# A minibinder against a Thermomonospora Knr4/Smi1-like protein

The surface covered by this binder combined a helical stretch, an aromatic patch and charged loop residues on a Knr4/Smi1-like domain-containing protein from Thermomonospora. The 73-residue minibinder lay across it mainly with its fourth helix, with some help from its second. Every structure and every conclusion about binding here came from computation, not measurement.

Target sequence: MRQQVQRKLEAAMATLATIPDSYMFANFQPGSRDPMPDIPEGLRDLLAITDGFNAGDVAIFSYRELDRNQFYIDDSESIELMGGDRDRWLCFGLNNDFPLIIERTAGTIWWFPETWLEYSFMATRFEQLADSIDDFIDRFLLGEGYLQLIGGQDRWSDFLHEHGFITTE

Starting binder: LSEEEVAKIEQAIPRELYDIGKEAAKATGHEPEVDEILKQIAAAVDAGDAHLFTEKHYKFKKLVSKLLVLRNQ

Modelled complex:
């Protein structure tokens, strides 16, 4: 992970530790020191800093939970939208029950952007969200991209605002 | 579905989602497919298997969404 992004993430985690009951809206697990084979390097670097977390609507699986959570993209409709090559993709987390997906070789971050109906999983598009795990963390977890991702406000967006991670007028 | 299975399902998922799913299944002729997933949800609840429940609940929501699209065509 780039030093600037890692420092930003660690600063957020350290700030959370000073807030009573912050686990109610964000919980970052300790980093793993295990080898973590068969995942993209960018994801491995993230899990070495924090081995699974939730922050607002974003959840990232721990290394040991990755395999059992692949059912989010194992359906035939998802595989077709992803171009038919299931092995190219790994579900590494969720945005409000919708999968966050990494391309195994390129390390690019992808999603189904149609996330607005609780009872409608009518995905028709599969699109790149970020260039890497680093870019996703910097913009969509710890930056203004989070506001775009959830389409509103929550306690995680309030935390980001209050502690200078995002500055909106 | 038995009365006992329905009771377990209603404790575990929103009643509105259950009702929408049953209605969509009837309107599209997919009752056996919907009932099978609902039985799997009830079985996961009975076993106390939170991960299996999460998986089957997710698949139920996707199936219901697909049937709602089909009904409107």
């Amino acid at each position: 992970m780039r030093q600037q992004v890692q420092r930003k993430l660690e600063a957020a985690m350290a700030t959370l530790a000073t807030i009573p009951d912050s686990y109610m809206f964000a919980n970052f697990q300790p980093g793993s020191r295990d080898p973590m084979p068969d995942i993209p390097e960018g994801l491995r670097d993230l899990l070495a800093i924090t081995d699974g977390f939730n922050a607002g609507d974003v959840a990232i699986f721990s290394y040991r939970e990755l395999d059992r959570n692949q059912f989010y993209i194992d359906d035939s409709e998802s595989i077709e939208l992803m171009g038919g090559d299931r092995d190219r993709w790994l579900c590494f987390g969720l945005n409000n029950d919708f999968p966050l997906i990494i391309e195994r070789t390129a390390g690019t971050i992808w999603w189904f952007p149609e996330t607005w109906l609780e009872y409608s999983f009518m995905a028709t598009r599969f699109e790149q969200l970020a260039d890497s795990i680093d870019d996703f963390i910097d913009r969509f977890l710890l930056g203004e991209g989070y506001l775009q991702l959830i389409g509103g406000q929550d306690r995680w967006s309030d935390f980001l605002h209050e502690h200078g991670f995002i500055t909106t007028e | 579905l038995s009365e006992e299975e329905v009771a377990k399902i209603e404790q575990a998922i929103p009643r509105e989602l259950y009702d929408i799913g049953k209605e969509a299944a009837k309107a599209t002729g997919h009752e056996p497919e919907v009932d099978e997933i609902l039985k799997q949800i009830a079985a996961a609840v009975d076993a106390g298997d939170a991960h299996l429940f999460t998986e089957k609940h997710y698949k139920f929501k996707k199936l219901v969404s697909k049937l709602l699209v089909l009904r409107n065509q």

At each step, a script made substitutions in the best design so far, and the variant was compared with that design.

## The Arg68 and Tyr119 sides of the site

The first step evaluated H51L with K61R, and the result was a looser predicted binder than the start. Binder His51 had packed against target Arg68 and Phe71 and hydrogen-bonded to the Arg68 backbone. Leucine, which has no polar side-chain atoms, kept only the Arg68 packing. Binder Arg61 preserved the lysine's salt bridge to target Asp97 and its contact with Phe121, adding a hydrogen bond to the Glu118 backbone. The losses at position 51 seemed the likelier cause, though neither substitution was tested alone.

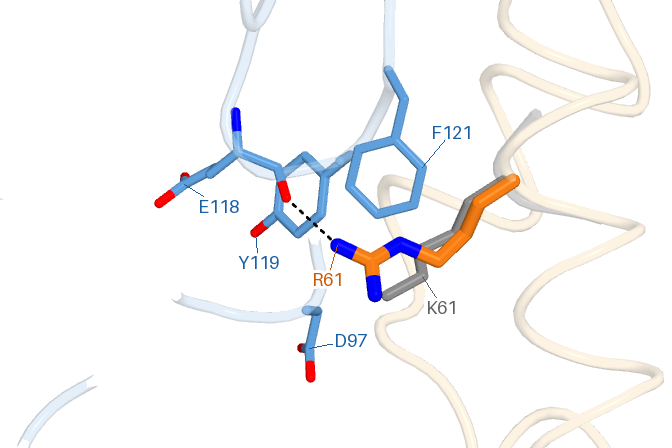
K61R near target Asp97, Glu118, Tyr119 and Phe121, with the old side chain gray, the new one orange and target residues blue. Each close-up shows one of several predicted models, with close polar atoms joined by dashes; the text goes by what most predictions agree on, which may be fewer bonds.

Introducing I20Y and H51E sharply lowered predicted affinity. Binder Ile20, on the second helix, had rested against target Tyr119. Tyrosine needs more room, while glutamate at 51 replaced the ring that had touched target Phe71 with a negative charge. The variant could not be placed confidently on the target, so both explanations remained inferences.

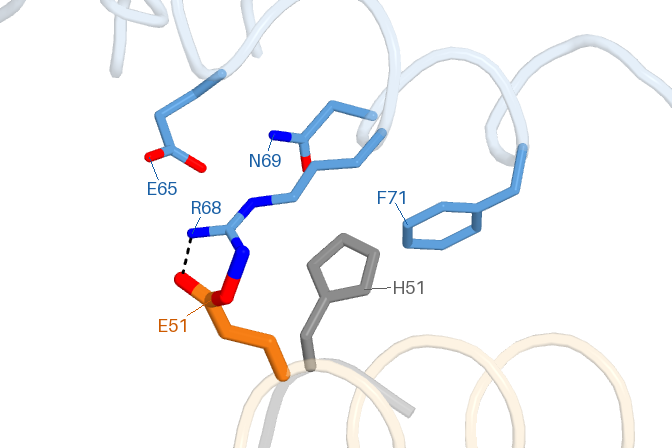
H51E beside target Glu65, Arg68, Asn69 and Phe71.

## The fourth helix and its neighbors

As a variant of the starting design, L17Y, K62N and V69Y together made a much weaker predicted binder. Binder Lys62 had formed a salt bridge with target Asp75, hydrogen-bonded to Ser78 and packed against Asp75 and Phe121. Asparagine lacks both its reach and its charge. The tyrosines enlarged two aliphatic binder residues that had met target Tyr119 and Met122. No reliable complex emerged to show which change mattered.

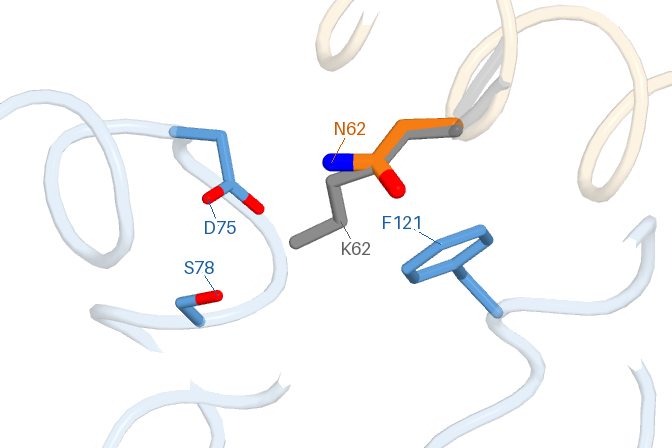
K62N overlaid on the earlier pose, with target Asp75, Ser78 and Phe121.

The combination E55R, K62I and S65P severely impaired modelled binding. Binder Glu55 had packed on target Phe71, and arginine reversed its charge. Isoleucine at 62 could not form a salt bridge to target Asp75. Binder Ser65 had hydrogen-bonded to the backbone of target Tyr119 and Phe121, and proline both removed its hydroxyl and risked kinking the helix. With the binding mode uncertain, any of these could have been responsible.

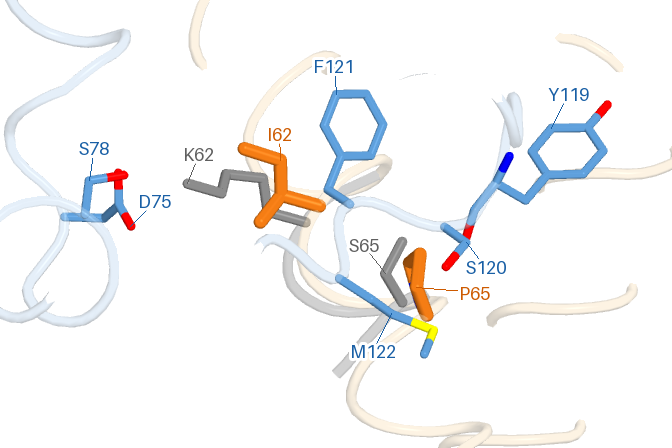
K62I and S65P overlaid on the earlier pose, with target Asp75, Ser78 and Tyr119 through Met122.

The next set was E16W, L17Q and T54F, and it underperformed the best design so far in the prediction. Binder Glu16 had only grazed target Tyr119, as Thr54 had Phe71 and Tyr72. Large rings might have filled those gaps or crowded them, while glutamine made the Leu17 contact with target Tyr119 more polar. The model gave no dependable placement to settle the matter.

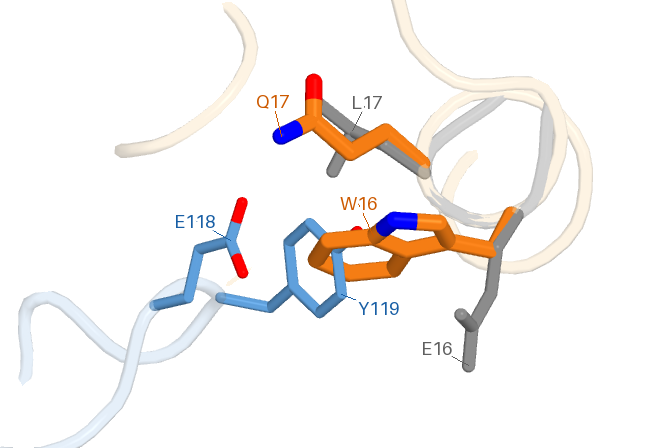
E16W and L17Q overlaid on the earlier pose, near target Glu118 and Tyr119.

## Around target Phe71 and Tyr72

Y58L and V69E were evaluated next, giving a far looser predicted binder. Binder Tyr58 had sat among target Phe71, Tyr72 and Phe121, hydrogen-bonding to the Tyr72 backbone. Leucine offered neither a broad ring nor a donor, and glutamate put a charge where binder Val69 had met the nonpolar target Met122. Both were plausible costs, but the variant's position on the target was unresolved.

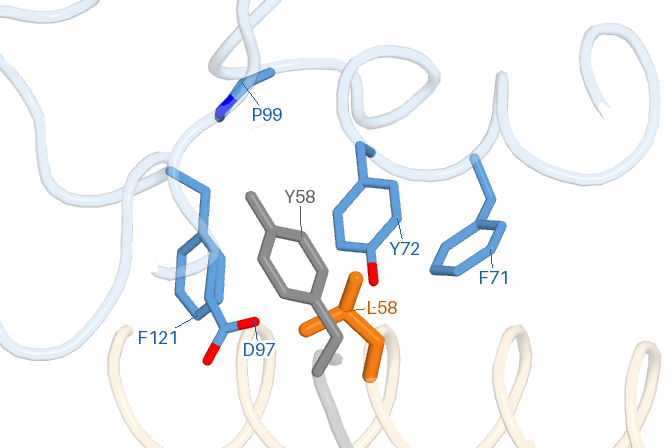
Y58L among target Phe71, Tyr72, Asp97, Pro99 and Phe121.

Introducing E55D and L68R greatly reduced computed affinity. Aspartate kept the charge of binder Glu55 but shortened the chain that had lain against target Phe71. Binder Leu68 had only brushed target Tyr119, and arginine made it long and charged. Those modest contacts did not readily explain why a confident complex was lost.

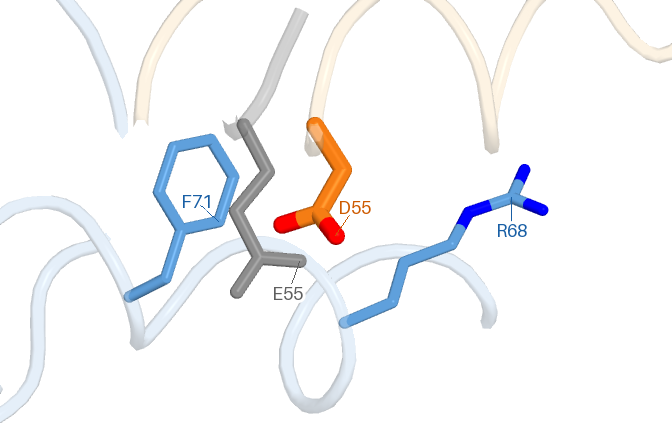
E55D near target Arg68 and Phe71.

The variant carrying K39D, H51N and V69E was a weaker predicted binder. Binder position 39, on the third helix, had no steady target contact before or after. Asn51, like leucine earlier, kept the packing on target Arg68 but lost Phe71 and the backbone hydrogen bond, suggesting that polarity alone could not replace the histidine ring. Binder Glu69 barely reached target Met122. Elsewhere, binder Ser65 picked up Met122, while Lys62 lost its contact with target Phe121.

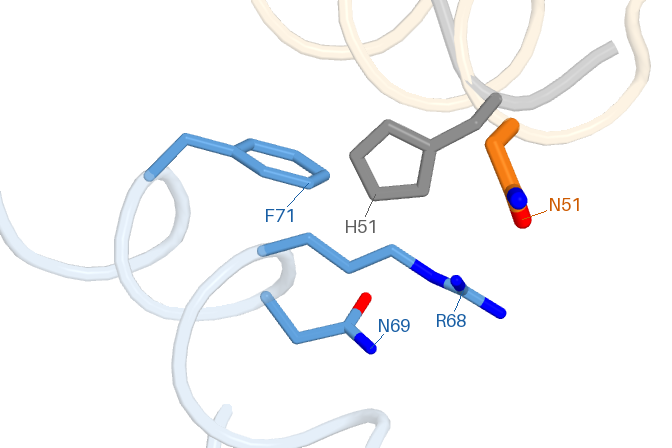
H51N beside target Arg68, Asn69 and Phe71.

The pairing of T54Y and E55K badly impaired predicted binding and left no trustworthy pose. Tyrosine added bulk where binder Thr54 had skimmed target Phe71 and Tyr72, and lysine reversed the charge of Glu55 beside Phe71. As with phenylalanine, a ring at 54 may have been too large, although it was never tested alone.

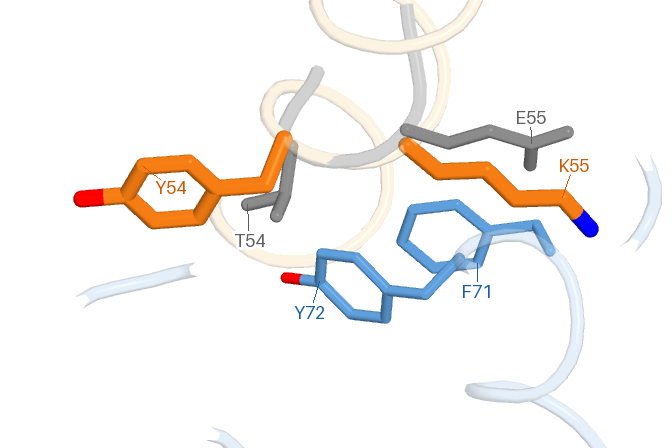
T54Y and E55K next to target Phe71 and Tyr72.

## Along target Ser120 and Phe121

Next came Y58W with S65G, which outperformed the best design so far in the prediction. Binder Trp58 kept the tyrosine's contacts with target Phe71, Tyr72 and Phe121, including the backbone hydrogen bond, and its larger ring also reached Phe98 and Pro99. Binder Gly65 exchanged the serine's contacts for a backbone hydrogen bond to target Ser120. Binder Val64 now packed on Ser120, and Lys61 gained a backbone-to-backbone hydrogen bond with target Phe121 while losing its Asp97 salt bridge. Fuller aromatic packing and a closer approach of the helix may both have helped. The two substitutions were carried forward.

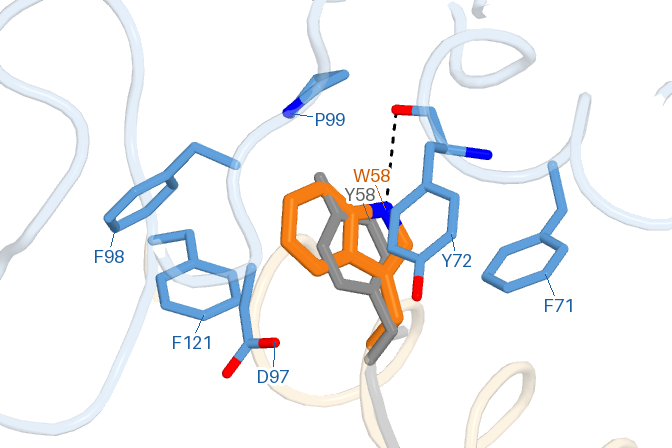
Y58W among target Phe71, Tyr72, Asp97, Phe98, Pro99 and Phe121.

K62H, G65H and K66Y were then evaluated on this new design, and the result was a far looser predicted binder. Binder Lys62 had engaged target Asp75 and Ser78, and Lys66 had formed a salt bridge with target Glu77. Both lost their dependable positive charge, while histidine at 65 put a ring where the binder backbone had met target Ser120. Lost charge pairing and crowding were reasonable suspects, but no convincing complex was available to inspect.

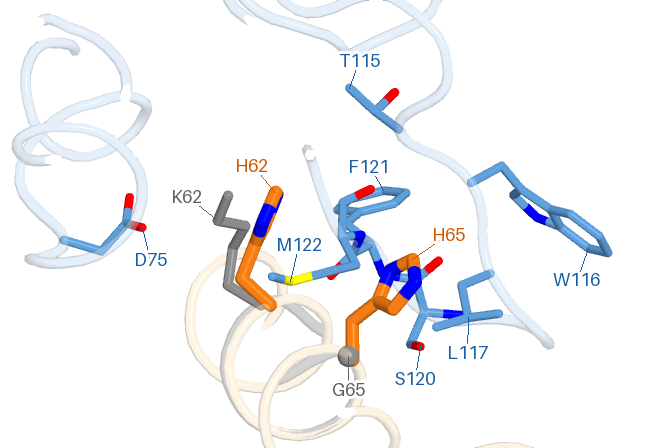
G65H and K62H overlaid on the earlier pose, with target Asp75, Trp116, Leu117, Ser120, Phe121 and Met122.

Introducing I20V, T54I and K61M raised predicted affinity. The smaller binder Val20 packed on target Glu118 instead of Tyr119, and Ile54 touched Phe71 and Tyr72 as lightly as threonine had. Binder Met61 kept the packing on target Phe121, with its backbone now hydrogen-bonding to Ser120 instead of Phe121. Since Lys61 had already lost its salt bridge, an uncharged chain may have suited that aromatic neighbor better. Binder Arg71 also gained a salt bridge to target Glu118. No single substitution could be credited, and all three were carried forward.

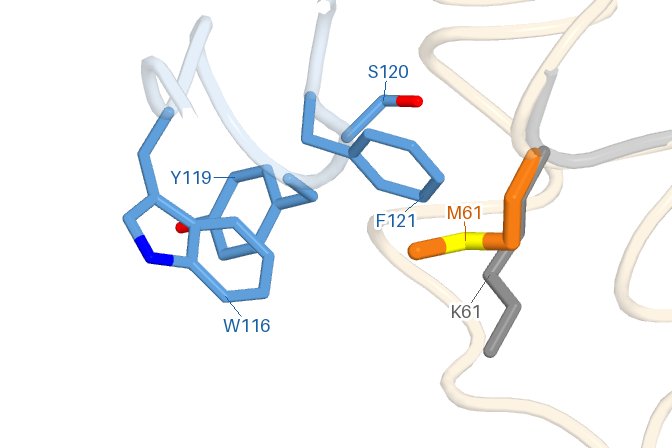
K61M beside target Trp116, Tyr119, Ser120 and Phe121.

## The margins of the interface

As a variant of the best design so far, E10L with P32E was predicted to bind about equally well. These binder positions, on the first and third helices, made no steady target contact in either form, which probably explained the indifference. The pair was not kept.

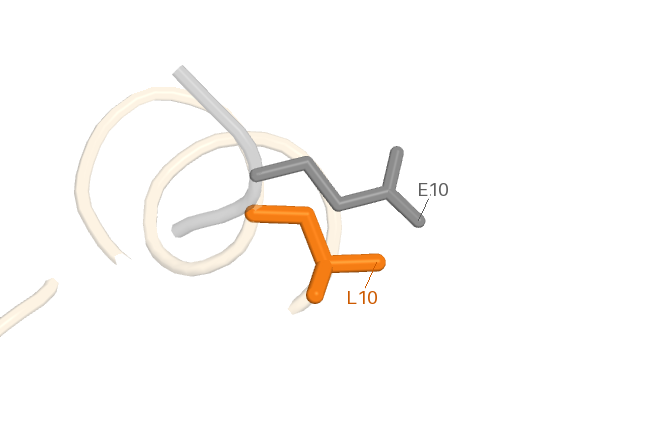
E10L, with no target residue close enough to be drawn.

The combination E55T and R71Q greatly impaired modelled binding. Threonine is shorter than the binder Glu55 that had packed on target Phe71, and it is less suited to helices. Neutral glutamine could not keep binder Arg71's salt bridge to target Glu118. The variant had no reliable placement, and the two effects could not be separated.

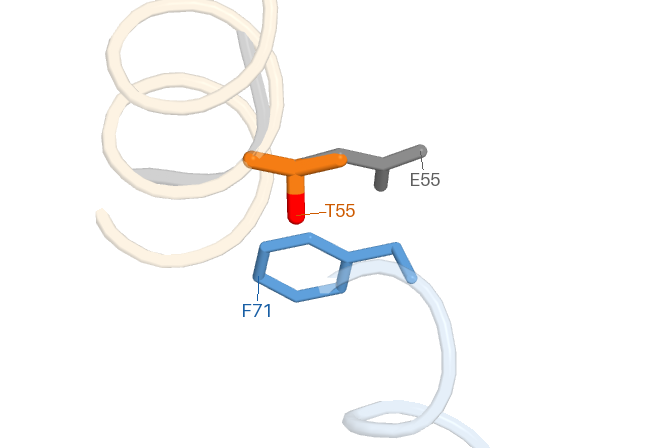
E55T overlaid on the earlier pose, beside target Phe71.

The set H51E and M61H fell far below the best design so far in predicted binding. Binder His51 had been packing on target Arg68 and Phe71 and hydrogen-bonding to Asn69. Glutamate again removed that ring, while histidine put a stiffer, more polar group where binder Met61 had met target Phe121. These readings stayed tentative because the docking was uncertain.

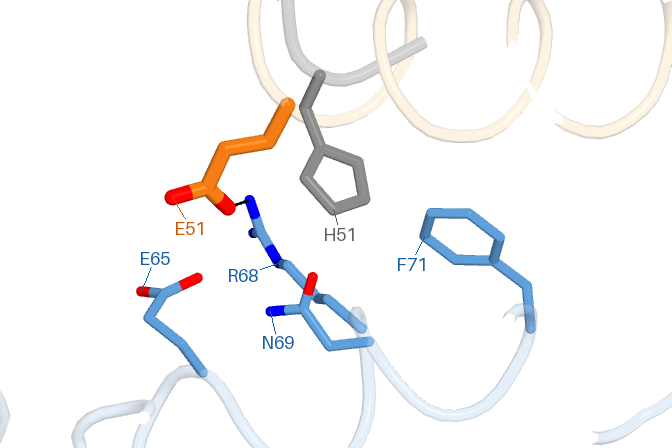
H51E near target Glu65, Arg68, Asn69 and Phe71.

## The whole interface

The best design overall carried I20V, T54I, Y58W, K61M and S65G. It was predicted to bind far better than the start, with a confidently modelled interface.

Final binder: LSEEEVAKIEQAIPRELYDVGKEAAKATGHEPEVDEILKQIAAAVDAGDAHLFIEKHWKFMKLVGKLLVLRNQ

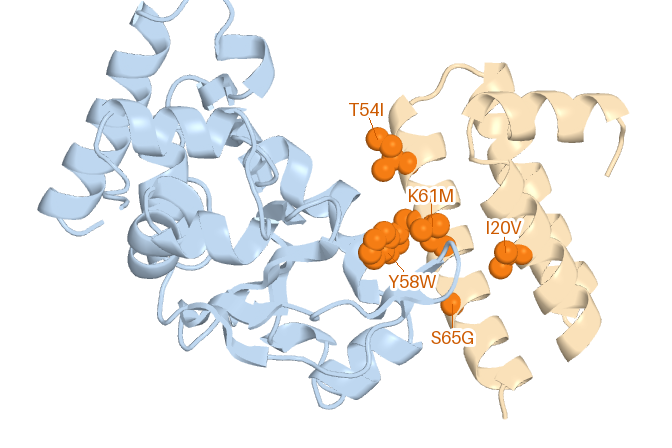
The final complex, with the target pale blue, the binder pale orange and side chains that differ from the start as orange spheres.

The predictions favored a large aromatic side chain with a hydrogen-bond donor at binder position 58, set among target Phe71, Tyr72, Phe98, Pro99 and Phe121. Alongside it, they favored methionine at 61 and glycine at 65, with the binder backbone close to target Ser120. Binder His51 and Glu55 covered target Phe71, and every variant replacing either fared worse. Binder Lys62, Lys66 and Arg71 supplied long, positive side chains for target Asp75, Glu77 and Glu118, respectively. Aliphatic residues at binder positions 17, 20, 64, 68 and 69 lined the target stretch from Leu117 to Met122.

The predictions argued against removing those positive charges, shrinking position 58, putting proline or a ring at 65, adding aromatic bulk at 17, 20 or 54, and placing bulk or negative charge at 69. Because substitutions always came in groups, each of these preferences remained an inference about its position.